# Mutating an antibody Fv against tRNA 2-thiouridine synthesizing protein E

The target is tRNA 2-thiouridine synthesizing protein E from Candidatus Kentron sp. FW.

Target sequence: MTESMQDIMHPGANSGSDPDFPHAPEGWTRSDAERIAKEEGITLTDEHWGVIHDMQEFYDKHPEPHIHVRELNDALEEKYHINGGIKHLYQLFSGGPTVQGCRIAGLKLPIEGEDHS

Starting binder, numbered sequentially along each of VH and VL: VH: EVQLQESGPSLVKPSQTLSLTCSVTGDSITSNYWSWIRKFPGNKLEYMGYIDYDGDTYYHPSLKSRISITRDTSKNQYYLQLNSVTTEDTATYYCARFLLDYWGQGTSVTVSS VL: DIVLTQSPATLSVTPGDSVSLSCRASQSVDFALHWYQQKSHESPRLLIKYAFISVSGIPSRFSGSGSGTDFTLSINSVETEDFGMYFCQQSFLMPFTFGGGTKLEIK

Co-folded model of the target and the binder:
């Protein structure tokens, strides 16, 4: 914990994003993701990491306030339909691929209401 | 085991502010999202809003001019304030963890002169 | 807001019967539909999350199915402790919304 914060503050650490997660939000680490996942009772597999990567990429390419739940779900379903589609994502993230996925990926929930924006 | 318990007054006069406390044990309020829900006479349930792990909030659009959800992380508590209440705010109020898997026992609030 | 319509409003059955409760959404909520039981003077109790995922500690006679706009809660062989109100709730879009409920009562 303390060592992780000091590593972040070191000059060499400040320039590197995780090369496997180039779209990660500022300050996100895999250690944070694993800690949150453990608290929620899931173990992150390679498939989980793939979904996390894809969600971060989607957010990077669709900045707030333009994040819409249906567009996110459509993009994920298109990529994962051969693995059982959107239902498979709910099996993978039993706390919900959007809610649980956003927490683990360091993303704010898409807050799309009935507005006409 | 996660447990939530609401506390606050059972009677509030019109035009006053309703203030409720949710005390959480078995989980840290900084590790999840935390909600307020109310149930009107006649069994209608309304989701009021949440506070997330960073202290950011969401409010139901119909309430956002009158509602405030805050927290005290040192007490592991979060709070509901509803301003300018009317008799239409008479309901049982619940706190719950975000995905509504753990609920408090509920507290009945009557708005009456 | 996404409107959830539950039917029937009241379901009268004898213990041992098998029943199905319906919840229909005004627009697709994918699998983000949850079922709760609420007995008199108690808080709601989560039974099924995400349409089909069983909650730990809930009797296996409760099961859920459906996706999109049409969802079903099934109770195989109703027991006397199952009587009460049943609500569906969607978590697909804010604000979260609830159905009007189905009352399960003894015939």
């Amino acid at each position: 914990m303390t060592e992780s914060m000091q590593d972040i503050m070191h000059p060499g650490a400040n320039s590197g994003s995780d090369p496997d997660f180039p779209h990660a939000p500022e300050g996100w680490t895999r250690s944070d993701a694993e800690r949150i996942a453990k608290e929620e009772g899931i173990t992150l597999t390679d498939e989980h990491w793939g979904v996390i990567h894809d969600m971060q990429e989607f957010y990077d390419k669709h900045p707030e306030p333009h994040i819409h739940v249906r567009e996110l779900n459509d993009a994920l379903e298109e990529k994962y339909h051969i693995n059982g589609g959107i239902k498979h994502l709910y099996q993978l993230f039993s706390g919900g691929p959007t809610v649980q996925g956003c927490r683990i990926a360091g993303l704010k929930l898409p807050i799309e209401g009935e507005d006409h924006s | 085991e996660v447990q939530l318990q609401e506390s606050g007054p059972s009677l509030v006069k019109p035009s006053q502010t309703l203030s409720l406390t949710c005390s959480v044990t078995g989980d840290s309020i900084t590790s999840n999202y935390w909600s307020w829900i109310r149930k009107f006479p006649g069994n209608k349930l309304e989701y009021m809003g949440y506070i997330d792990y960073d202290g950011d909030t969401y409010y139901h659009p119909s309430l956002k001019s009158r509602i405030s959800i805050t927290r005290d992380t040192s007490k592991n508590q979060y709070y509901l304030q509803l301003n300018s209440v009317t008799t239409e705010d008479t309901a049982t109020y619940y706190c719950a963890r975000f995905l509504l898997d753990y609920w408090g026992q509920g507290t009945s609030v009557t708005v009456s002169s | 807001d996404i409107v959830l319509t539950q039917s029937p409003a009241t379901l009268s059955v004898t213990p041992g019967d098998s029943v199905s409760l319906s919840c229909r959404a005004s627009q697709s909520v994918d699998f983000a539909l949850h079922w709760y039981q609420q007995k008199s003077h108690e808080s709601p109790r989560l039974l099924i999350k995400y349409a089909f995922i069983s909650v730990s500690g809930i009797p296996s006679r409760f099961s859920g199915s459906g996706s999109g706009t049409d969802f079903t809660l099934s109770i195989n062989s109703v027991e006397t402790e199952d009587f009460g109100m049943y609500f569906c709730q969607q978590s697909f879009l804010m604000p979260f919304t609830f159905g009007g409920g189905t009352k399960l009562e003894i015939k």

All structures and binding outcomes here are computed predictions, untested by experiment.

## Design 1: aspartate in place of VH Ser31, glutamate in place of VH Phe98

In the starting binder, the first reference, the VH Ser31 backbone hydrogen-bonds to target Arg103, and VH Phe98 rests against target Val99 and Leu109. How would you characterise the outcome of these mutations?

Result: Greatly impaired binding is predicted, with no reliable placement of the binder. Putting a carboxylate against a nonpolar patch is probably costly, although the two mutations are not tested separately.

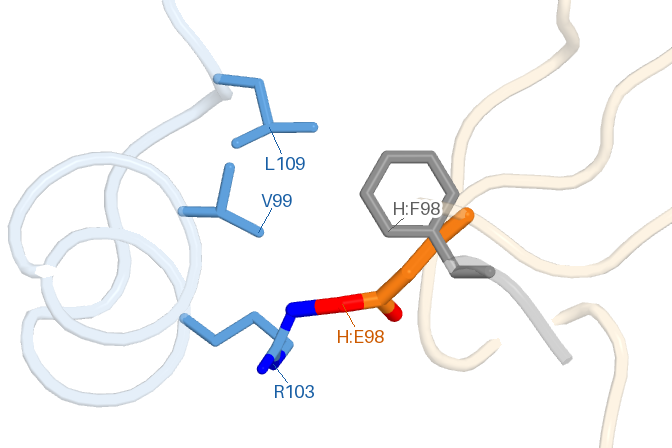
Glutamate (orange) in place of VH Phe98 (gray), with target Val99, Arg103 and Leu109 (blue). Only one of the repeated predictions is pictured each time, with dashes for its possible hydrogen bonds; the discussion ignores those that don't recur across predictions.

## Design 2: leucine in place of VH Tyr33, threonine in place of VL Lys49

VH Tyr33 lies against target Arg103 and Leu109, while the framework residue VL Lys49 grazes target Ser94. Would the Fv bind better or worse?

Result: Much worse, by prediction, and the binding geometry is uncertain. Leucine may be unable to span both target side chains as the broad tyrosine ring does, and shortening the lysine could add to the loss.

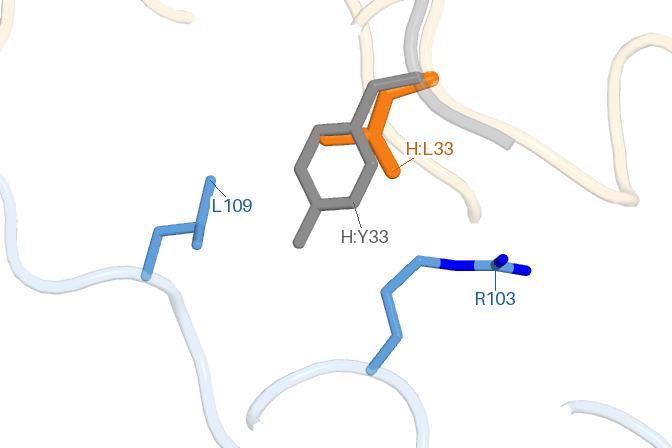
Leucine in place of VH Tyr33, overlaid on the reference pose, with target Arg103 and Leu109.

## Design 3: glutamine in place of VH Asp56, asparagine in place of VL Phe92

VH Asp56 forms a salt bridge with target Lys108, and VL Phe92 covers target Val69 and Arg70. Should this be considered a gain-of-binding variant?

Result: No, it is predicted to lose binding heavily, and no dependable complex emerges. Neutral amides replace both a complementary charge and a hydrophobic ring, so either mutation could be responsible.

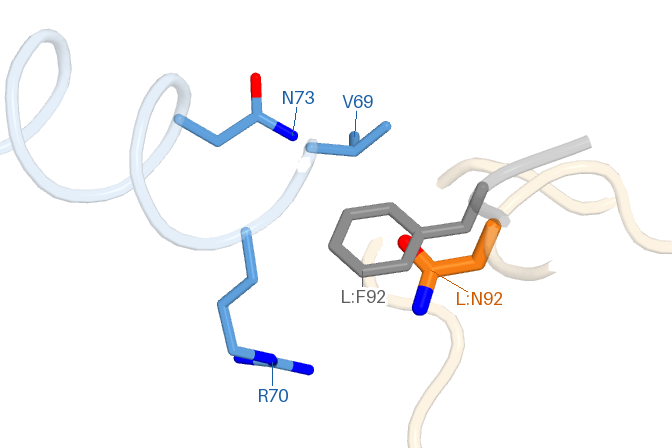
Asparagine in place of VL Phe92, with target Val69, Arg70 and Asn73.

## Design 4: asparagine in place of VH Ser31, serine in place of VH Asp52

VH Ser31 bonds to target Arg103 through its backbone, and VH Asp52 pairs with target Lys108. Does the Fv now bind more or less avidly?

Result: Less avidly, the prediction suggests, and its position on the target is unresolved. A backbone bond can survive a change of side chain, so removing the charge beside target Lys108 seems the likelier cause.

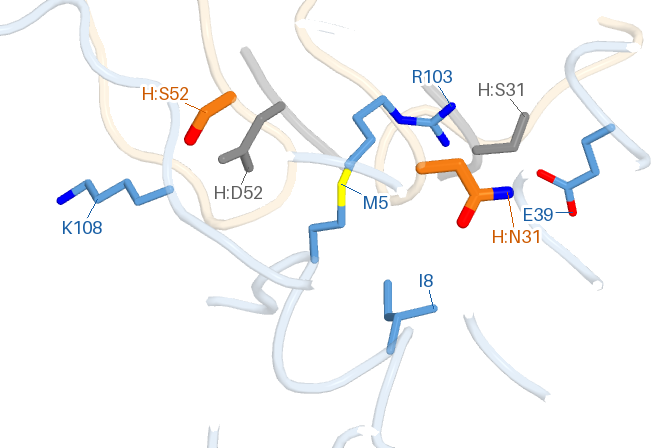
Asparagine in place of VH Ser31 and serine in place of VH Asp52, with target Glu39, Arg103 and Lys108.

## Design 5: aspartate in place of VH Tyr33, asparagine in place of VH Leu99

VH Tyr33 contacts target Arg103 and Leu109, and VH Leu99 meets target Val99. What is the binding outcome?

Result: Severely impaired binding is predicted, without a trustworthy arrangement of the complex. Aspartate could in principle pair with arginine, but both mutations remove nonpolar surface that probably serves to cover the target's valine and leucine.

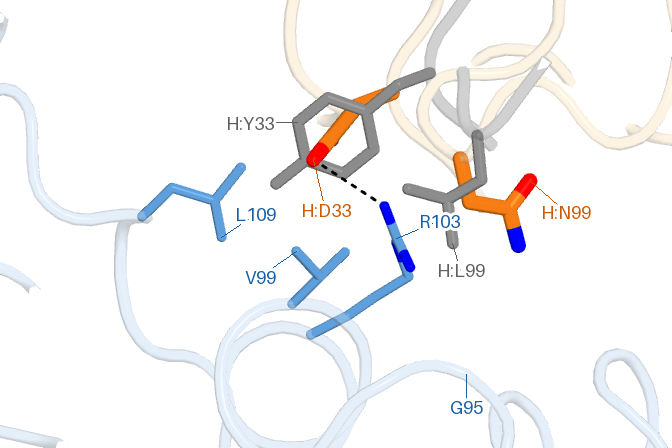
Aspartate in place of VH Tyr33 and asparagine in place of VH Leu99, with target Val99, Arg103 and Leu109.

## Design 6: aspartate in place of VL Phe92, tyrosine in place of VL Leu93

Both original residues touch target Val69; the phenylalanine also reaches target Arg70, and the leucine target Glu112. Would binding be better or worse?

Result: Far worse, as modelled, and the new contacts cannot be assigned. An acid near target Arg70 may be a poor exchange for the ring's packing, though the tyrosine's effect is not isolated.

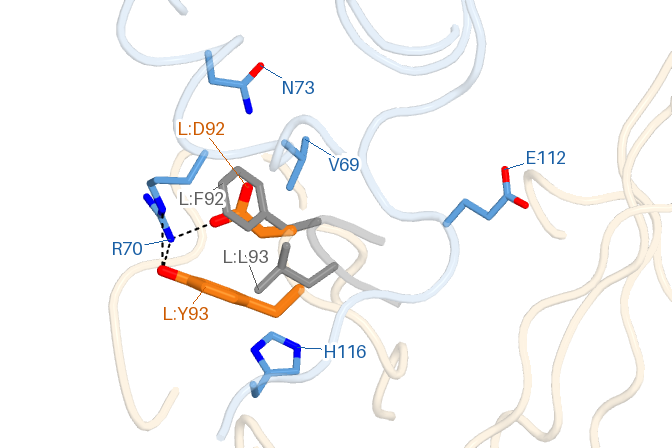
Aspartate in place of VL Phe92 and tyrosine in place of VL Leu93, with target Val69, Arg70 and Glu112.

## Design 7: asparagine in place of VH Ser31, histidine in place of VL Tyr50, tyrosine in place of VL Leu93

VH Ser31 makes its backbone bond to target Arg103, and VL Leu93 touches target Val69 and Glu112. VL Tyr50 lies across target Tyr90 and the Ser94–Gly96 loop, hydrogen-bonding to that loop's Gly95 backbone. Is this a gain-of-binding variant?

Result: Yes, it gains predicted binding and becomes the reference, with all three mutations. VH Asn31 keeps the backbone bond. VL His50 stays against target Tyr90 but bonds to the backbone of target Ser94 instead. VL Tyr93 retains target Val69 and hydrogen-bonds to target Arg70, which VL Gln27 releases.

Elsewhere, VH Asn32 meets target Arg103 and VH Tyr50 meets target Leu109, while VH Asp27 approaches the similarly charged target Glu39. The added packing may outweigh that repulsion, but no single mutation can be credited.

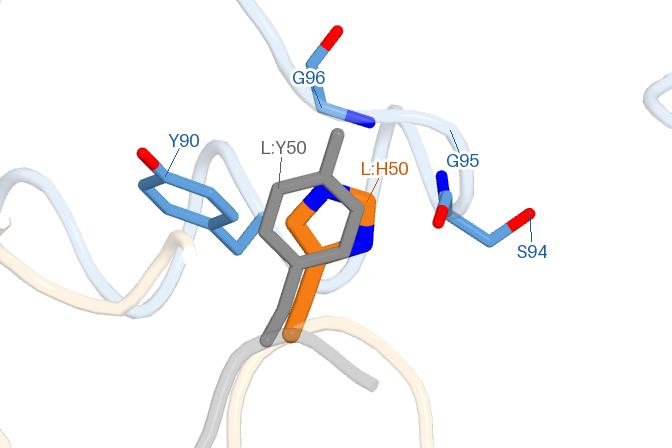
Histidine in place of VL Tyr50, with target Tyr90, Ser94, Gly95 and Gly96.

## Design 8: valine in place of VH Ile29, tyrosine in place of VL Phe96

Neither original residue touches the target consistently. Does the mutated Fv bind more or less avidly?

Result: More avidly, according to the prediction, and both mutations join the reference. VL Tyr96 just brushes target Val99, and VH Val29 makes no lasting contact. These contacts do not explain the gain.

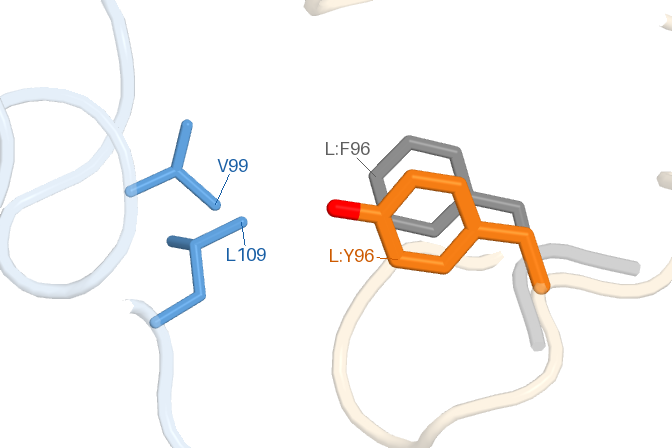
Tyrosine in place of VL Phe96, with target Val99 and Leu109.

## Design 9: valine in place of VL Lys49

In the current reference, VL Lys49 sits against target Ser94. How would you characterise this mutation's effect?

Result: Impaired binding is predicted, so the lysine stays. Valine makes only glancing contact with the serine, suggesting that this framework position needs a longer reach or a polar tip.

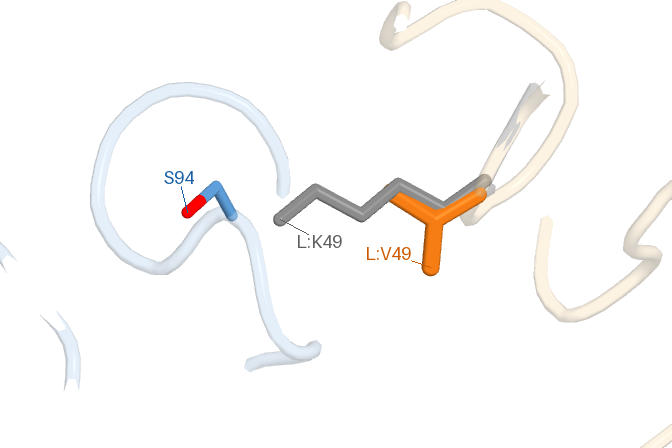
Valine in place of VL Lys49, with target Ser94.

## Design 10: aspartate in place of VH Asn32, asparagine in place of VL Phe92

VH Asn32 now only skims target Arg103, whereas VL Phe92 lies against target Val69, Arg70 and Asn73. Would the Fv bind better or worse?

Result: Far worse, in the prediction, with no well-defined binding mode. Any attraction between the new aspartate and the arginine apparently fails to offset losing the ring, and the aspartate may carry its own cost.

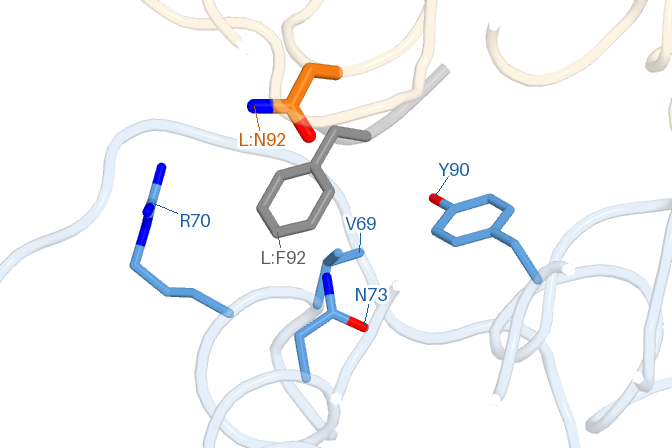
Asparagine in place of VL Phe92, with target Val69, Arg70, Asn73 and Tyr90.

## Design 11: isoleucine in place of both VL Phe31 and VL Phe92

VL Phe31 nestles against target Ile86, Lys87 and Tyr90, and VL Phe92 against target Val69, Arg70 and Asn73. Should this count as a gain of binding?

Result: No, a large loss is predicted, and the binder cannot be placed with certainty. Isoleucine is also hydrophobic, so at least one site probably needs the size or flat shape of a ring.

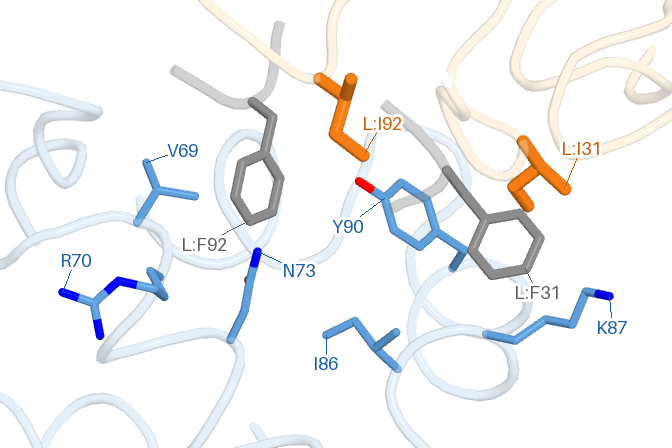
Isoleucine in place of VL Phe31 and VL Phe92, with target Val69, Arg70, Ile86, Lys87 and Tyr90.

## Design 12: leucine in place of VH Phe98

VH Phe98 presses on target Val99 and Leu109. Is binding more or less avid after this mutation?

Result: More avid, as computed, and VH Leu98 enters the reference. It touches both residues only lightly, but VH Tyr33 gains a hydrogen bond to the backbone of target Leu109, and VH Asp54 settles against target Lys108. A smaller side chain that remains nonpolar may let its neighbours fit more closely.

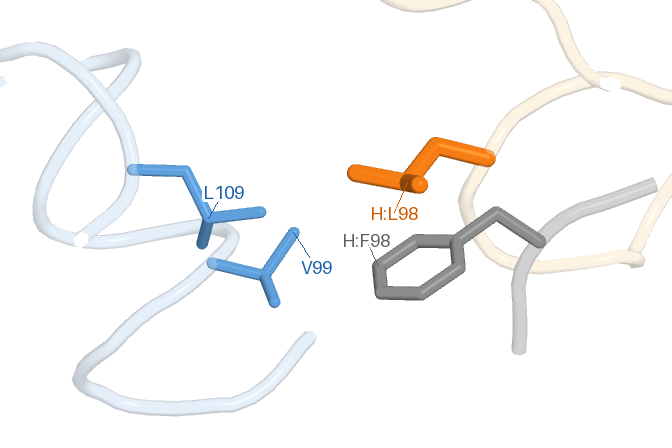
Leucine in place of VH Phe98, with target Val99 and Leu109.

## Design 13: valine in place of VH Leu98

VH Leu98 is in light contact with target Val99 and Leu109. What outcome do you expect?

Result: Essentially unchanged binding is predicted, and the reference keeps leucine. Valine makes the same faint contacts, so the site seems to accept either aliphatic residue.

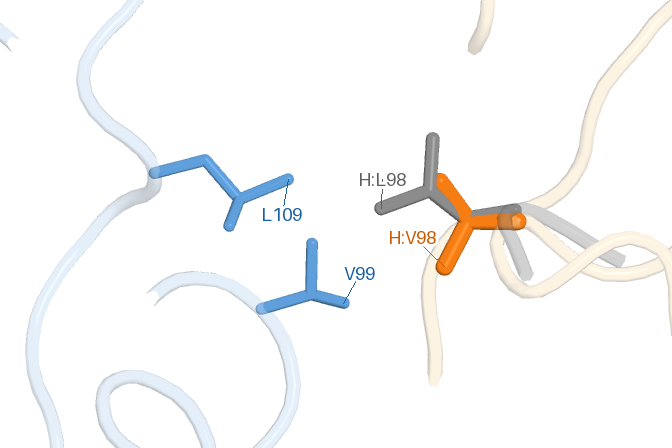
Valine in place of VH Leu98, with target Val99 and Leu109.

## Design 14: arginine in place of VL Phe92

The VL Phe92 ring still covers target Val69, Arg70 and Asn73. Would binding be better or worse?

Result: Much worse, the model indicates. VL Arg92 brings a positive charge close to target Arg70, which loses its hydrogen bond with the VL Ser28 backbone and its salt bridge with VL Asp30. VH Asn32 also parts from target Arg103. Repulsion probably contributes, but every replacement tried here accompanies a large predicted loss, pointing to the missing ring as the shared cause.

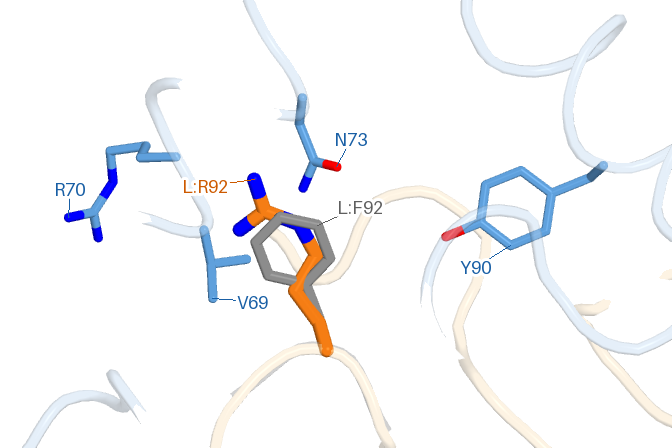
Arginine in place of VL Phe92, with target Val69, Arg70, Asn73 and Tyr90.

## Design 15: aspartate in place of VH Thr30, asparagine in place of VH Tyr50, aspartate in place of VL Tyr96

VH Thr30 has no persistent target contact, VH Tyr50 leans on target Leu109, and VL Tyr96 grazes target Val99 and Leu109. Is this a gain-of-binding variant?

Result: No, predicted binding falls sharply. VH Asp30 brushes target Ser4 and Met5, while VH Asn50 and VL Asp96 hold no stable contact. VL Asp30 gains a hydrogen bond to target Asn73, but VH Asn31 loses its bond to target Arg103. Removing both rings from the nonpolar patch is a plausible cause.

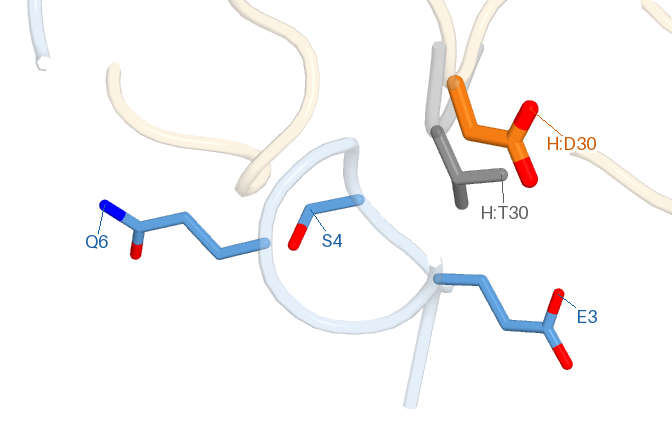
Aspartate in place of VH Thr30, with target Glu3, Ser4 and Gln6.

## Design 16: leucine in place of VL Asp30, serine in place of VL His50

VL Asp30 forms a salt bridge with target Arg70. VL His50 touches target Tyr90, Gly95 and Gly96 and bonds to the target's Ser94 backbone. Does the Fv bind more or less avidly?

Result: More avidly, by prediction, and both mutations are kept. VL Leu30 trades the salt bridge for packing against target Asn73. VL Ser50 leaves the glycines but preserves the tyrosine contact and backbone bond.

Target Arg103 gains a hydrogen bond from VH Asn32 and packing from VH Tyr33. Meanwhile, target Glu39 loses a bond to VH Asn31 and again lies near VH Asp27, and packing lapses between VH Asp54 and target Lys108 and between VH Leu99 and target Val99. The gain may reflect a resettling of the whole interface, and neither mutation is isolated.

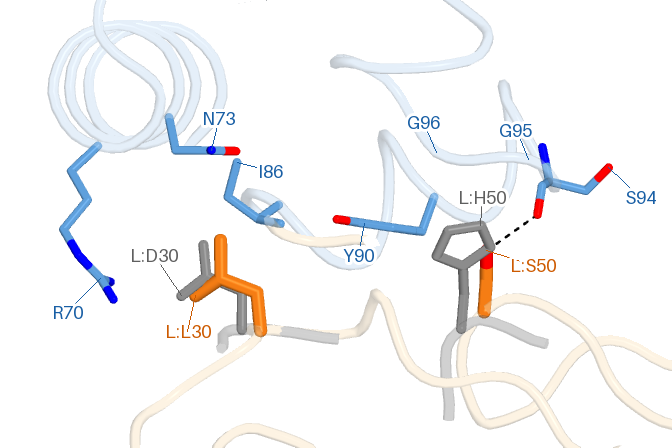
Leucine in place of VL Asp30 and serine in place of VL His50, with target Arg70, Asn73, Tyr90 and Ser94.

## What this target wants from a binder

Design 16 is the best overall, with far better predicted binding than the start. It carries Val29, Asn31 and Leu98 in VH, and Leu30, Ser50, Tyr93 and Tyr96 in VL.

Final sequence: VH: EVQLQESGPSLVKPSQTLSLTCSVTGDSVTNNYWSWIRKFPGNKLEYMGYIDYDGDTYYHPSLKSRISITRDTSKNQYYLQLNSVTTEDTATYYCARLLLDYWGQGTSVTVSS VL: DIVLTQSPATLSVTPGDSVSLSCRASQSVLFALHWYQQKSHESPRLLIKSAFISVSGIPSRFSGSGSGTDFTLSINSVETEDFGMYFCQQSFYMPYTFGGGTKLEIK

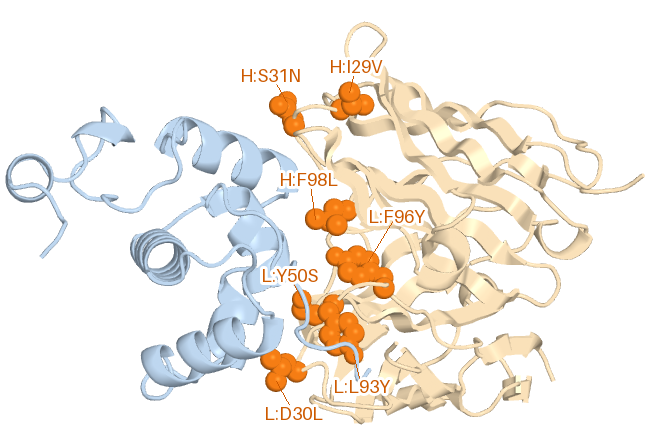
The final complex, with the target pale blue, the binder pale orange and side chains that differ from the start as orange spheres.

In VL, the predictions favor Phe92 against target Val69 and Arg70, and the long Lys49 beside target Ser94. VL Phe31 covers target Ile86, Lys87 and Tyr90, though it is never mutated alone. VL position 50 can be small while still hydrogen-bonding to the target backbone, and VL position 30 need not be acidic.

In VH, they favor leucine or valine at position 98, facing target Val99 and Leu109. Designs with combined mutations also support keeping VH Tyr33 and Tyr50 over target Leu109, and the cluster of VH Asp52, Asp54 and Asp56 around target Lys108.

The predictions argue against replacing VL Phe92, placing positive charge beside target Arg70, or exchanging the residues that cover the target's nonpolar patches for acids or small amides.